# Mutating a minibinder against a Moraxella DUF4298 protein

A lone tryptophan sat on a helix of the target, a DUF4298 domain-containing protein from Moraxella. Just before it lay an acidic loop, and farther along the helix came a basic patch and a hydrophobic tip. A 74-residue minibinder was modeled against this surface. Every structure and binding outcome here was computed, and none was measured.

Target sequence: MLMSYASKQHHTVLNRLIEMQQLNDDIQAQTQQLKIMLKQIKQLQKQHARLDEFYQKEYQSLCLAYQNGDISEQDLDYVNEQAKTKGYSVLSEDGIWNVLIDAEQTQRALIKQLVNAL

Starting binder: SNEEGRRMLRAHSREIKILKRQKAALEEKLAELRASGDNNIQAIEAAKFGIRSLMLGIDILEIKMLAIEQMMKQ

Backbone model:
Amino acid sequence: MLMSYASKQHHTVLNRLIEMQQLNDDIQAQTQQLKIMLKQIKQLQKQHARLDEFYQKEYQSLCLAYQNGDISEQDLDYVNEQAKTKGYSVLSEDGIWNVLIDAEQTQRALIKQLVNAL
Amino acid sequence: SNEEGRRMLRAHSREIKILKRQKAALEEKLAELRASGDNNIQAIEAAKFGIRSLMLGIDILEIKMLAIEQMMKQ
């Protein structure tokens, strides 16, 4: 049984509207996730600045204290246990540096992507 | 003008190449410092700081180039 031309054209319009409604709703949902991400980025920037200040001002002297035995391996084990860390110690060679750099690089990659929206 | 935009892109591209060469040289120096076994924290951290500064400079120029390219599409 053949659908009439008007009925076939009506069905095509409704399918297009369904597709666009789904796209509209998906964009709305993704936009809400981006609003949450904006708040997370602000918090990340505050935390990064605090860790970077520690890294610039205190890291080298504390690494020397560890080398000299003033901070023991048991002391670092205690710190890691209290912090519940599963990662590298903050006194490890690349611990803090990798965290600071990854956060910076991730944010700059986001900026580069968002330039498309200008 | 688009000619001004292309001129800026070429200038930024040249500067990026220079900074990348400087960064590669510091990365090689950092690898040599780590391989020496001397555990020279001060020298290692100085090399890291240099690399971090060059990464920032390169990223800023790349962002500028992307923005210029976007404007030229307008």

The binder's second helix supplied nearly the whole interface, from Ile41 to Gln70, while Arg34 reached in from the first helix. Each mutant was made from the best design so far, the incumbent, and compared with it. All mutations were in the binder.

## Leu56→Asp

Leu56→Asp was predicted to impair binding severely. Midway along the second helix, the leucine had rested against target Arg108, and with aspartate the binder could not be placed reliably. An acid might seem a natural partner for arginine, but aspartate is short and a poor helix former, which may have outweighed any attraction. The starting design stayed.

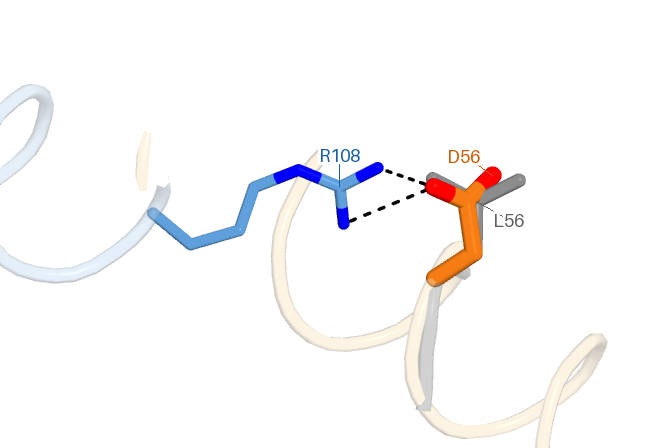
Leu56→Asp beside target Arg108, with the old side chain in gray, the new one in orange and the target in blue. Here and below, any dashes link polar atoms that lie close in one sampled model; the text follows the consensus of the predictions, so the two can differ.

## Lys48→Leu and Ile63→Asn

With Lys48→Leu and Ile63→Asn, computed binding went down sharply, and the pair was dropped. Binder Lys48 had formed a salt bridge with target Asp94, hydrogen-bonded to the Glu93 backbone and leaned on the tryptophan, Trp97. Binder Ile63 had nestled against target Ile111 and Lys112. No trustworthy complex emerged, and either the lost charge or the lost hydrophobic surface could have been responsible.

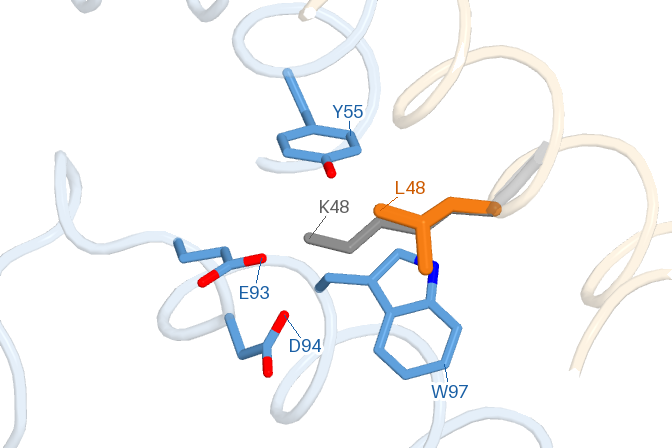
Lys48→Leu, overlaid on the earlier pose, near target Tyr55, Glu93, Asp94 and Trp97.

## Arg34→Ala

Arg34→Ala was predicted to be highly deleterious and was rejected. The arginine had formed salt bridges with Glu93 and Asp94 in the target's acidic loop. Alanine has neither the reach nor the charge for that, and the mutant lacked a convincing docked position, suggesting that this link helped anchor the binder.

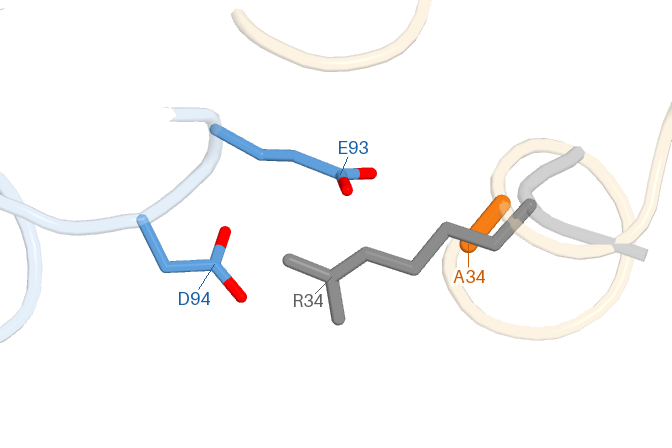
Arg34→Ala opposite target Glu93 and Asp94.

## Glu62→Arg

Predicted binding was reduced by Glu62→Arg, so the glutamate stayed. Its salt bridge with target Lys112 gave way to positive charges sitting close together, and binder Gln70 lost its hydrogen bond to the backbone of target Asn116. Repulsion at the basic patch was the likeliest cause.

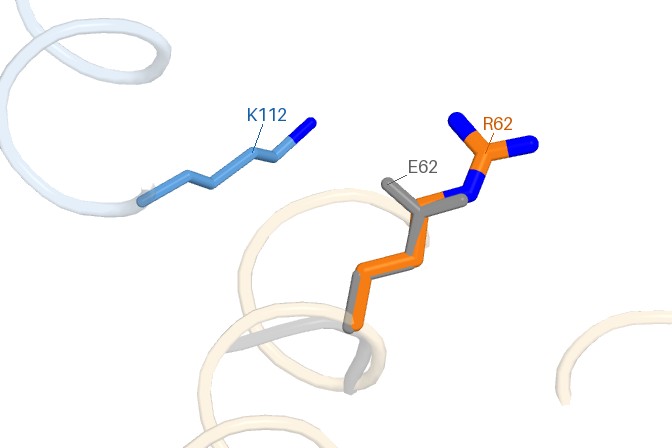
Glu62→Arg next to target Lys112.

## Leu56→Lys

Leu56→Lys was expected to enhance affinity, and this mutant became the incumbent. Like the leucine, the lysine lay against target Arg108, its long hydrocarbon stem apparently serving despite the like charges. Nearby, binder Arg52 gained contact with target Leu100, and binder Met55 with target Ile101. The benefit may have come from that closer fit among the neighbors.

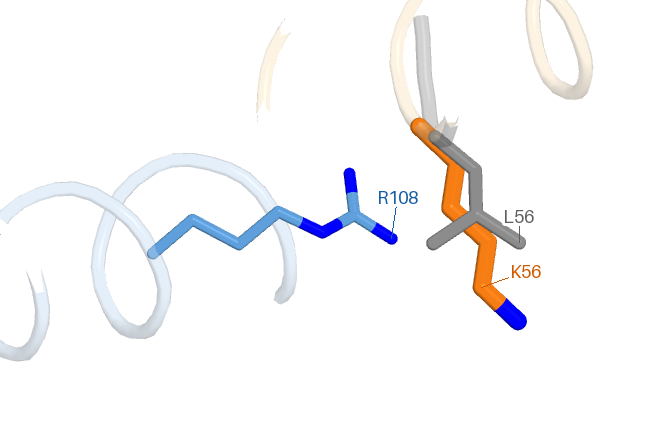
Leu56→Lys alongside target Arg108.

## Asp59→His

Computed binding went down steeply with Asp59→His, which was discarded. The aspartate had formed salt bridges with target Arg108 and Lys112, whereas histidine merely rested on Arg108. Binder Gln70 also lost its bond to the target's Asn116 backbone. Histidine is mostly uncharged at neutral pH, so it probably could not replace an acid here.

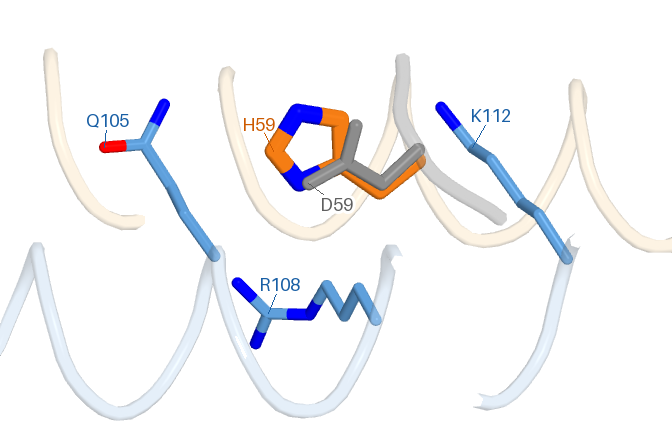
Asp59→His among target Gln105, Arg108 and Lys112.

## Glu45→His

Glu45→His was predicted to impair binding, and the incumbent held. Early in the second helix, the glutamate had hydrogen-bonded to target Tyr55 and lain against Tyr59 and Gln60. Histidine touched Tyr55 but bonded to Gln60 instead and left Tyr59. Binder Arg52 traded target Leu100 for Trp97, and binder Met55 parted from target Ile101. Losing the bond to the tyrosine plausibly contributed.

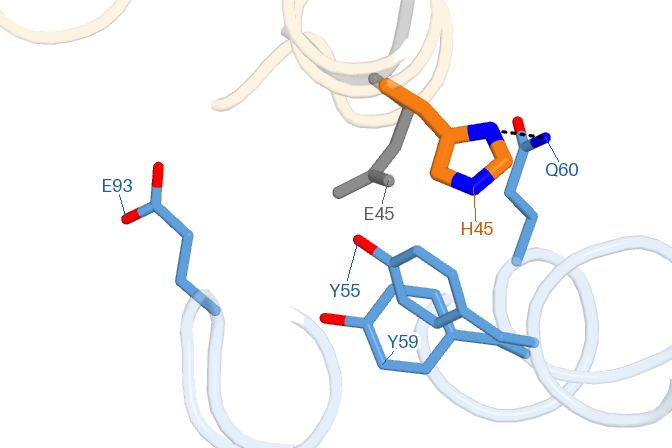
Glu45→His with target Tyr55, Tyr59, Gln60 and Glu93.

## Arg34→Ser, Gln42→Glu and Lys48→Glu

Together, Arg34→Ser, Gln42→Glu and Lys48→Glu were expected to reduce affinity greatly, and none was kept. Binder Gln42 had only grazed target Gln60, but binder Arg34 and Lys48 had both engaged the acidic loop. Removing one positive charge and reversing the other probably turned attraction into repulsion, although there was no dependable model of the complex to inspect.

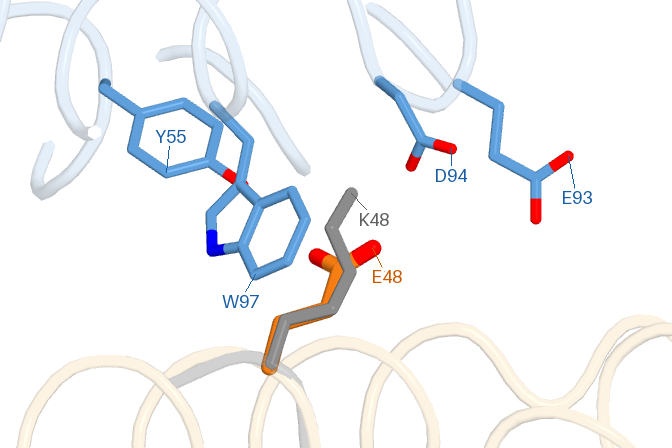
Lys48→Glu, superimposed on the earlier pose, near target Tyr55, Glu93, Asp94 and Trp97.

## Gln42→Ala and Ile44→Lys

Gln42→Ala and Ile44→Lys were predicted to improve binding, and both were carried forward. Alanine, like the glutamine, scarcely met target Gln60. The isoleucine had only brushed target Glu93, whereas lysine formed a salt bridge with it. Binder Glu45 also settled against target Tyr55. The added charge pair was the most plausible explanation, but neither mutation was tried alone.

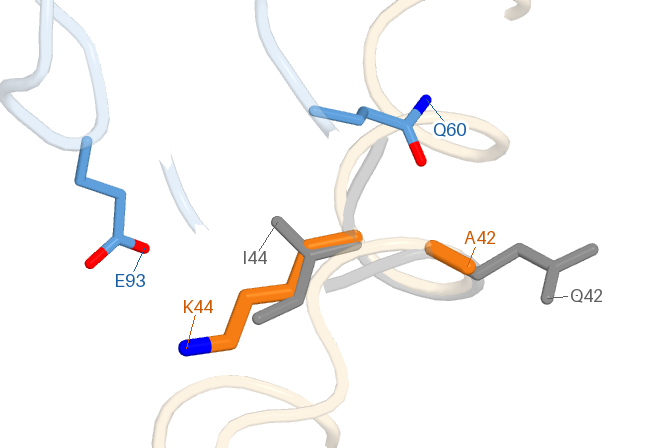
Ile44→Lys and Gln42→Ala with target Glu93 and Gln60.

## Glu45→Asp and Gln70→Leu

Predicted binding was greatly reduced by Glu45→Asp with Gln70→Leu, leaving the incumbent in place. The shorter acid still touched target Tyr59 but hydrogen-bonded to Gln60 instead of Tyr55. At the helix's far end, the glutamine had met target Val115 and Asn116 and bonded to the latter's backbone, while leucine lay only against Leu118. Binder Leu66 also lost target Val115. The damage could have arisen at either end.

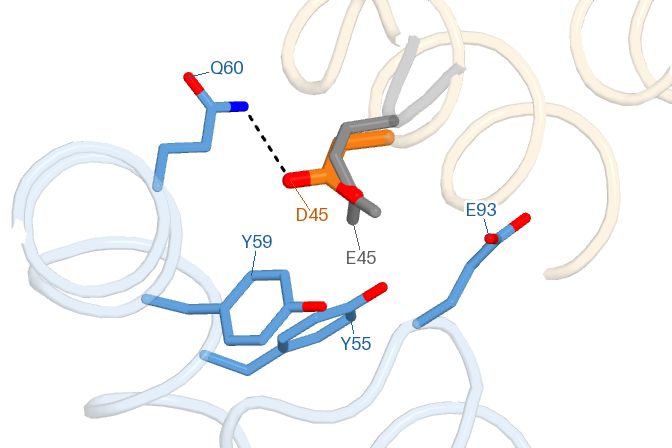
Glu45→Asp facing target Tyr55, Tyr59, Gln60 and Glu93.

## Met55→Ile and Lys56→Arg

The combination of Met55→Ile and Lys56→Arg was predicted to be roughly neutral and was not adopted. Isoleucine covered target Ile101 and Gln105 as methionine had, and arginine took over the lysine's contact with target Arg108. Similar chemistry against the same partners presumably left little to distinguish the designs.

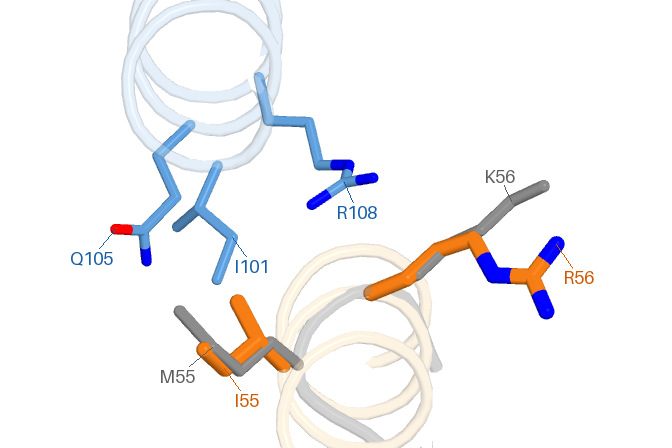
Met55→Ile and Lys56→Arg beside target Ile101, Gln105 and Arg108.

## Ala42→Ser, Glu45→Gln and Met55→Leu

Computed binding went down with Ala42→Ser, Glu45→Gln and Met55→Leu, so all were set aside. Serine remained at the fringe of target Gln60. Glutamine kept the hydrogen bond to target Tyr55 but left Gln60, and leucine kept target Ile101 but left Gln105.

Binder Ile41 and Phe49 gained contacts on the target helix bearing Tyr55, while binder Lys48, Ile51 and Arg52 lost some with target Trp97 or Leu100. That looked like a poor trade, though no single mutation could be blamed.

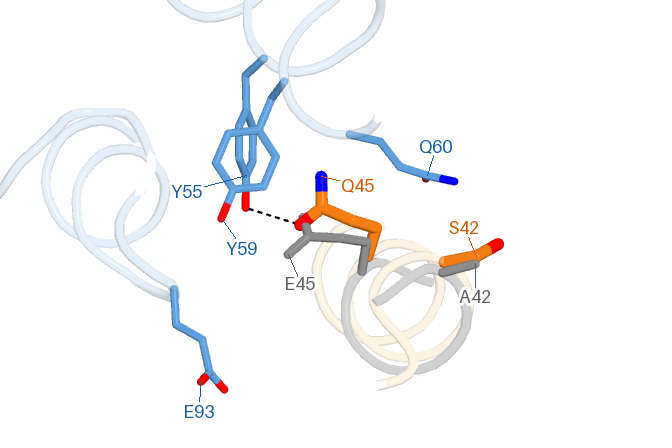
Glu45→Gln and Ala42→Ser near target Tyr55, Tyr59, Gln60 and Glu93.

## Arg34→Tyr, Lys48→Tyr and Arg52→Tyr

A mutant carrying Arg34→Tyr, Lys48→Tyr and Arg52→Tyr had drastically reduced predicted binding and went no further. The first two positions had held the acidic loop, while binder Arg52 had formed salt bridges with target Asp52 and Glu104 and lain across Leu100 and Ile101. The binder's placement became uncertain, probably because bulky, neutral rings could not stand in for flexible, positive side chains.

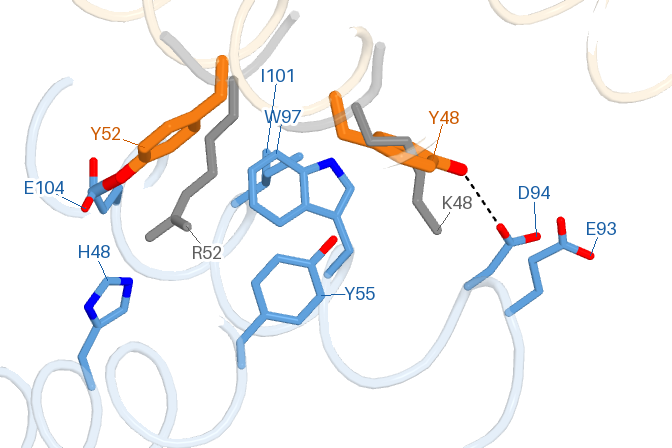
Arg52→Tyr and Lys48→Tyr amid target residues including Glu93, Asp94, Trp97, Ile101 and Glu104.

## Lys48→Arg, Lys56→Ala and Gln70→Phe

Lys48→Arg, Lys56→Ala and Gln70→Phe were jointly predicted to be strongly deleterious, and the incumbent remained. The arginine still engaged target Glu93, Asp94 and Trp97, though without the lysine's bond to the Glu93 backbone. Alanine hardly reached target Arg108, and phenylalanine exchanged target Val115 and Asn116, hydrogen bond included, for Leu118. The losses at binder positions 56 and 70 seemed the likelier causes, but were not isolated.

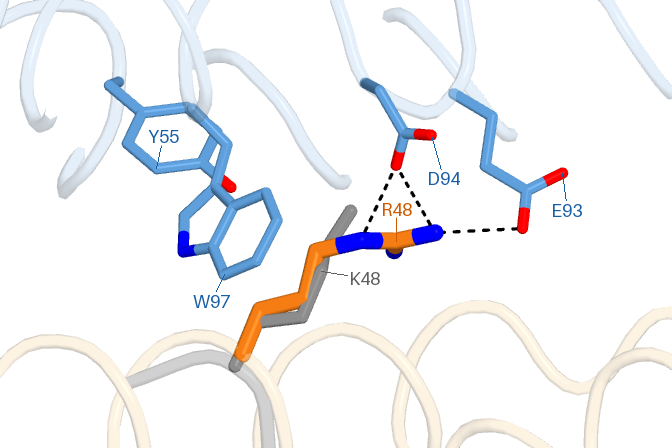
Lys48→Arg with target Tyr55, Glu93, Asp94 and Trp97.

## Met55→Ile, Asp59→Glu and Ala67→Val

With Met55→Ile, Asp59→Glu and Ala67→Val, computed binding went up, giving a new incumbent. Isoleucine preserved the contacts with target Ile101 and Gln105. The longer acid kept the salt bridge to target Arg108, gave up the one to Lys112 and hydrogen-bonded to Gln105. Valine pressed against target Val115 and Leu118, which alanine had only skimmed.

Binder Ile41 also picked up target Gln60, and binder Ile63 reached target Arg108. Both the new hydrogen bond and fuller coverage of the hydrophobic tip may have helped.

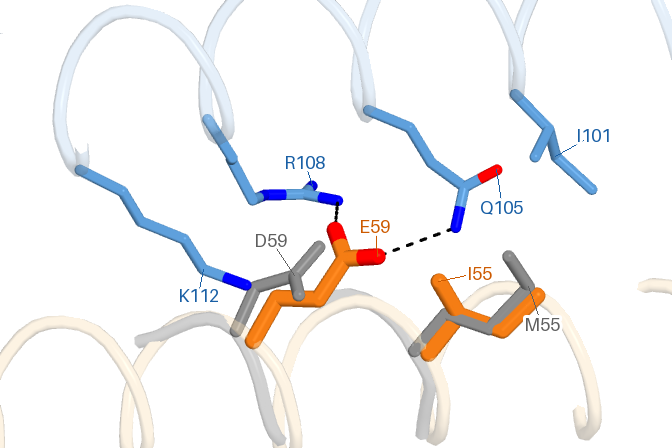
Asp59→Glu and Met55→Ile opposite target Ile101, Gln105, Arg108 and Lys112.

## Ala42→Leu, Glu45→Asn and Leu66→Phe

Ala42→Leu, Glu45→Asn and Leu66→Phe were expected to reduce affinity substantially and were not retained. The new leucine made fuller contact with target Gln60, while binder Ile41 lost it. Asparagine bonded to that same glutamine and abandoned target Tyr55 and Tyr59. Phenylalanine added target Asn116 to its position's contacts with Lys112 and Val115, but binder Glu62 and Ile63 both lost hold of target Lys112. The added bulk may have displaced useful neighbors, and asparagine was probably too short to reach the tyrosines.

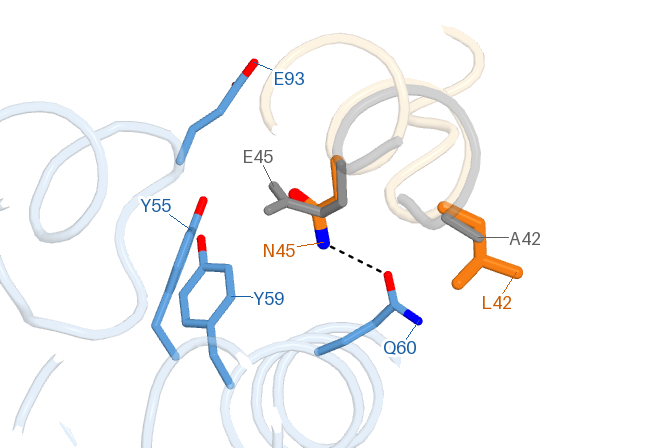
Glu45→Asn and Ala42→Leu beside target Tyr55, Tyr59, Gln60 and Glu93.

## The resulting design

The best design carried Gln42→Ala, Ile44→Lys, Met55→Ile, Leu56→Lys, Asp59→Glu and Ala67→Val. Its predicted binding was greatly improved over the start, and its interface was modeled with confidence.

Final binder: SNEEGRRMLRAHSREIKILKRQKAALEEKLAELRASGDNNIAAKEAAKFGIRSLIKGIEILEIKMLVIEQMMKQ

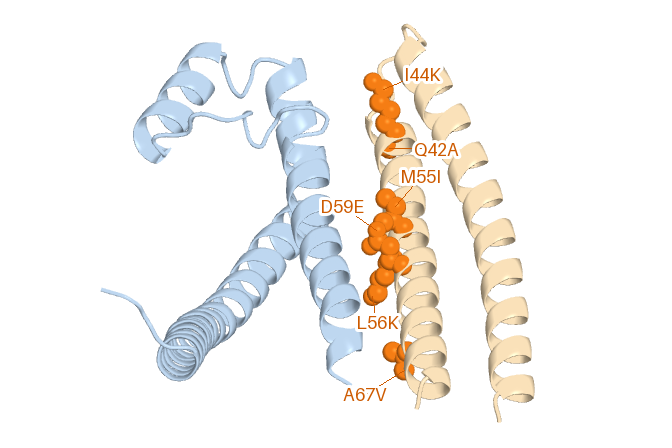
The final complex, with the target in pale blue, the binder in pale orange and side chains that differ from the start as orange spheres.

## What this target wanted from a binder

The predictions favored positive side chains facing the target's acids: binder Arg34, Lys44 and Lys48 at the Glu93 and Asp94 loop, and binder Arg52 at target Asp52 and Glu104. Opposite target Arg108 and Lys112, they favored acids at binder positions 59 and 62.

Length appeared to matter alongside charge. Binder position 56 did best with a long side chain such as lysine lying against target Arg108. At binder position 45, glutamate reached target Tyr55, and every mutant replacing it had reduced predicted binding, although only histidine was tried alone.

The favored design also placed binder Ile41 against target Leu64 and its neighbors, binder Ile51 on the tryptophan, and aliphatic residues at binder positions 55, 63, 66 and 67 along the target's last helix. Binder Gln70 closed that stretch with a hydrogen bond to the target backbone.

The predictions argued against removing positive charge from beside the acidic loop, neutralizing binder position 59, reversing the charge at 62 or putting aspartate at 56. More tentatively, since the evidence came from combined mutations, they disfavored alanine at 56, an aromatic ring at 66 and a hydrophobic residue at 70.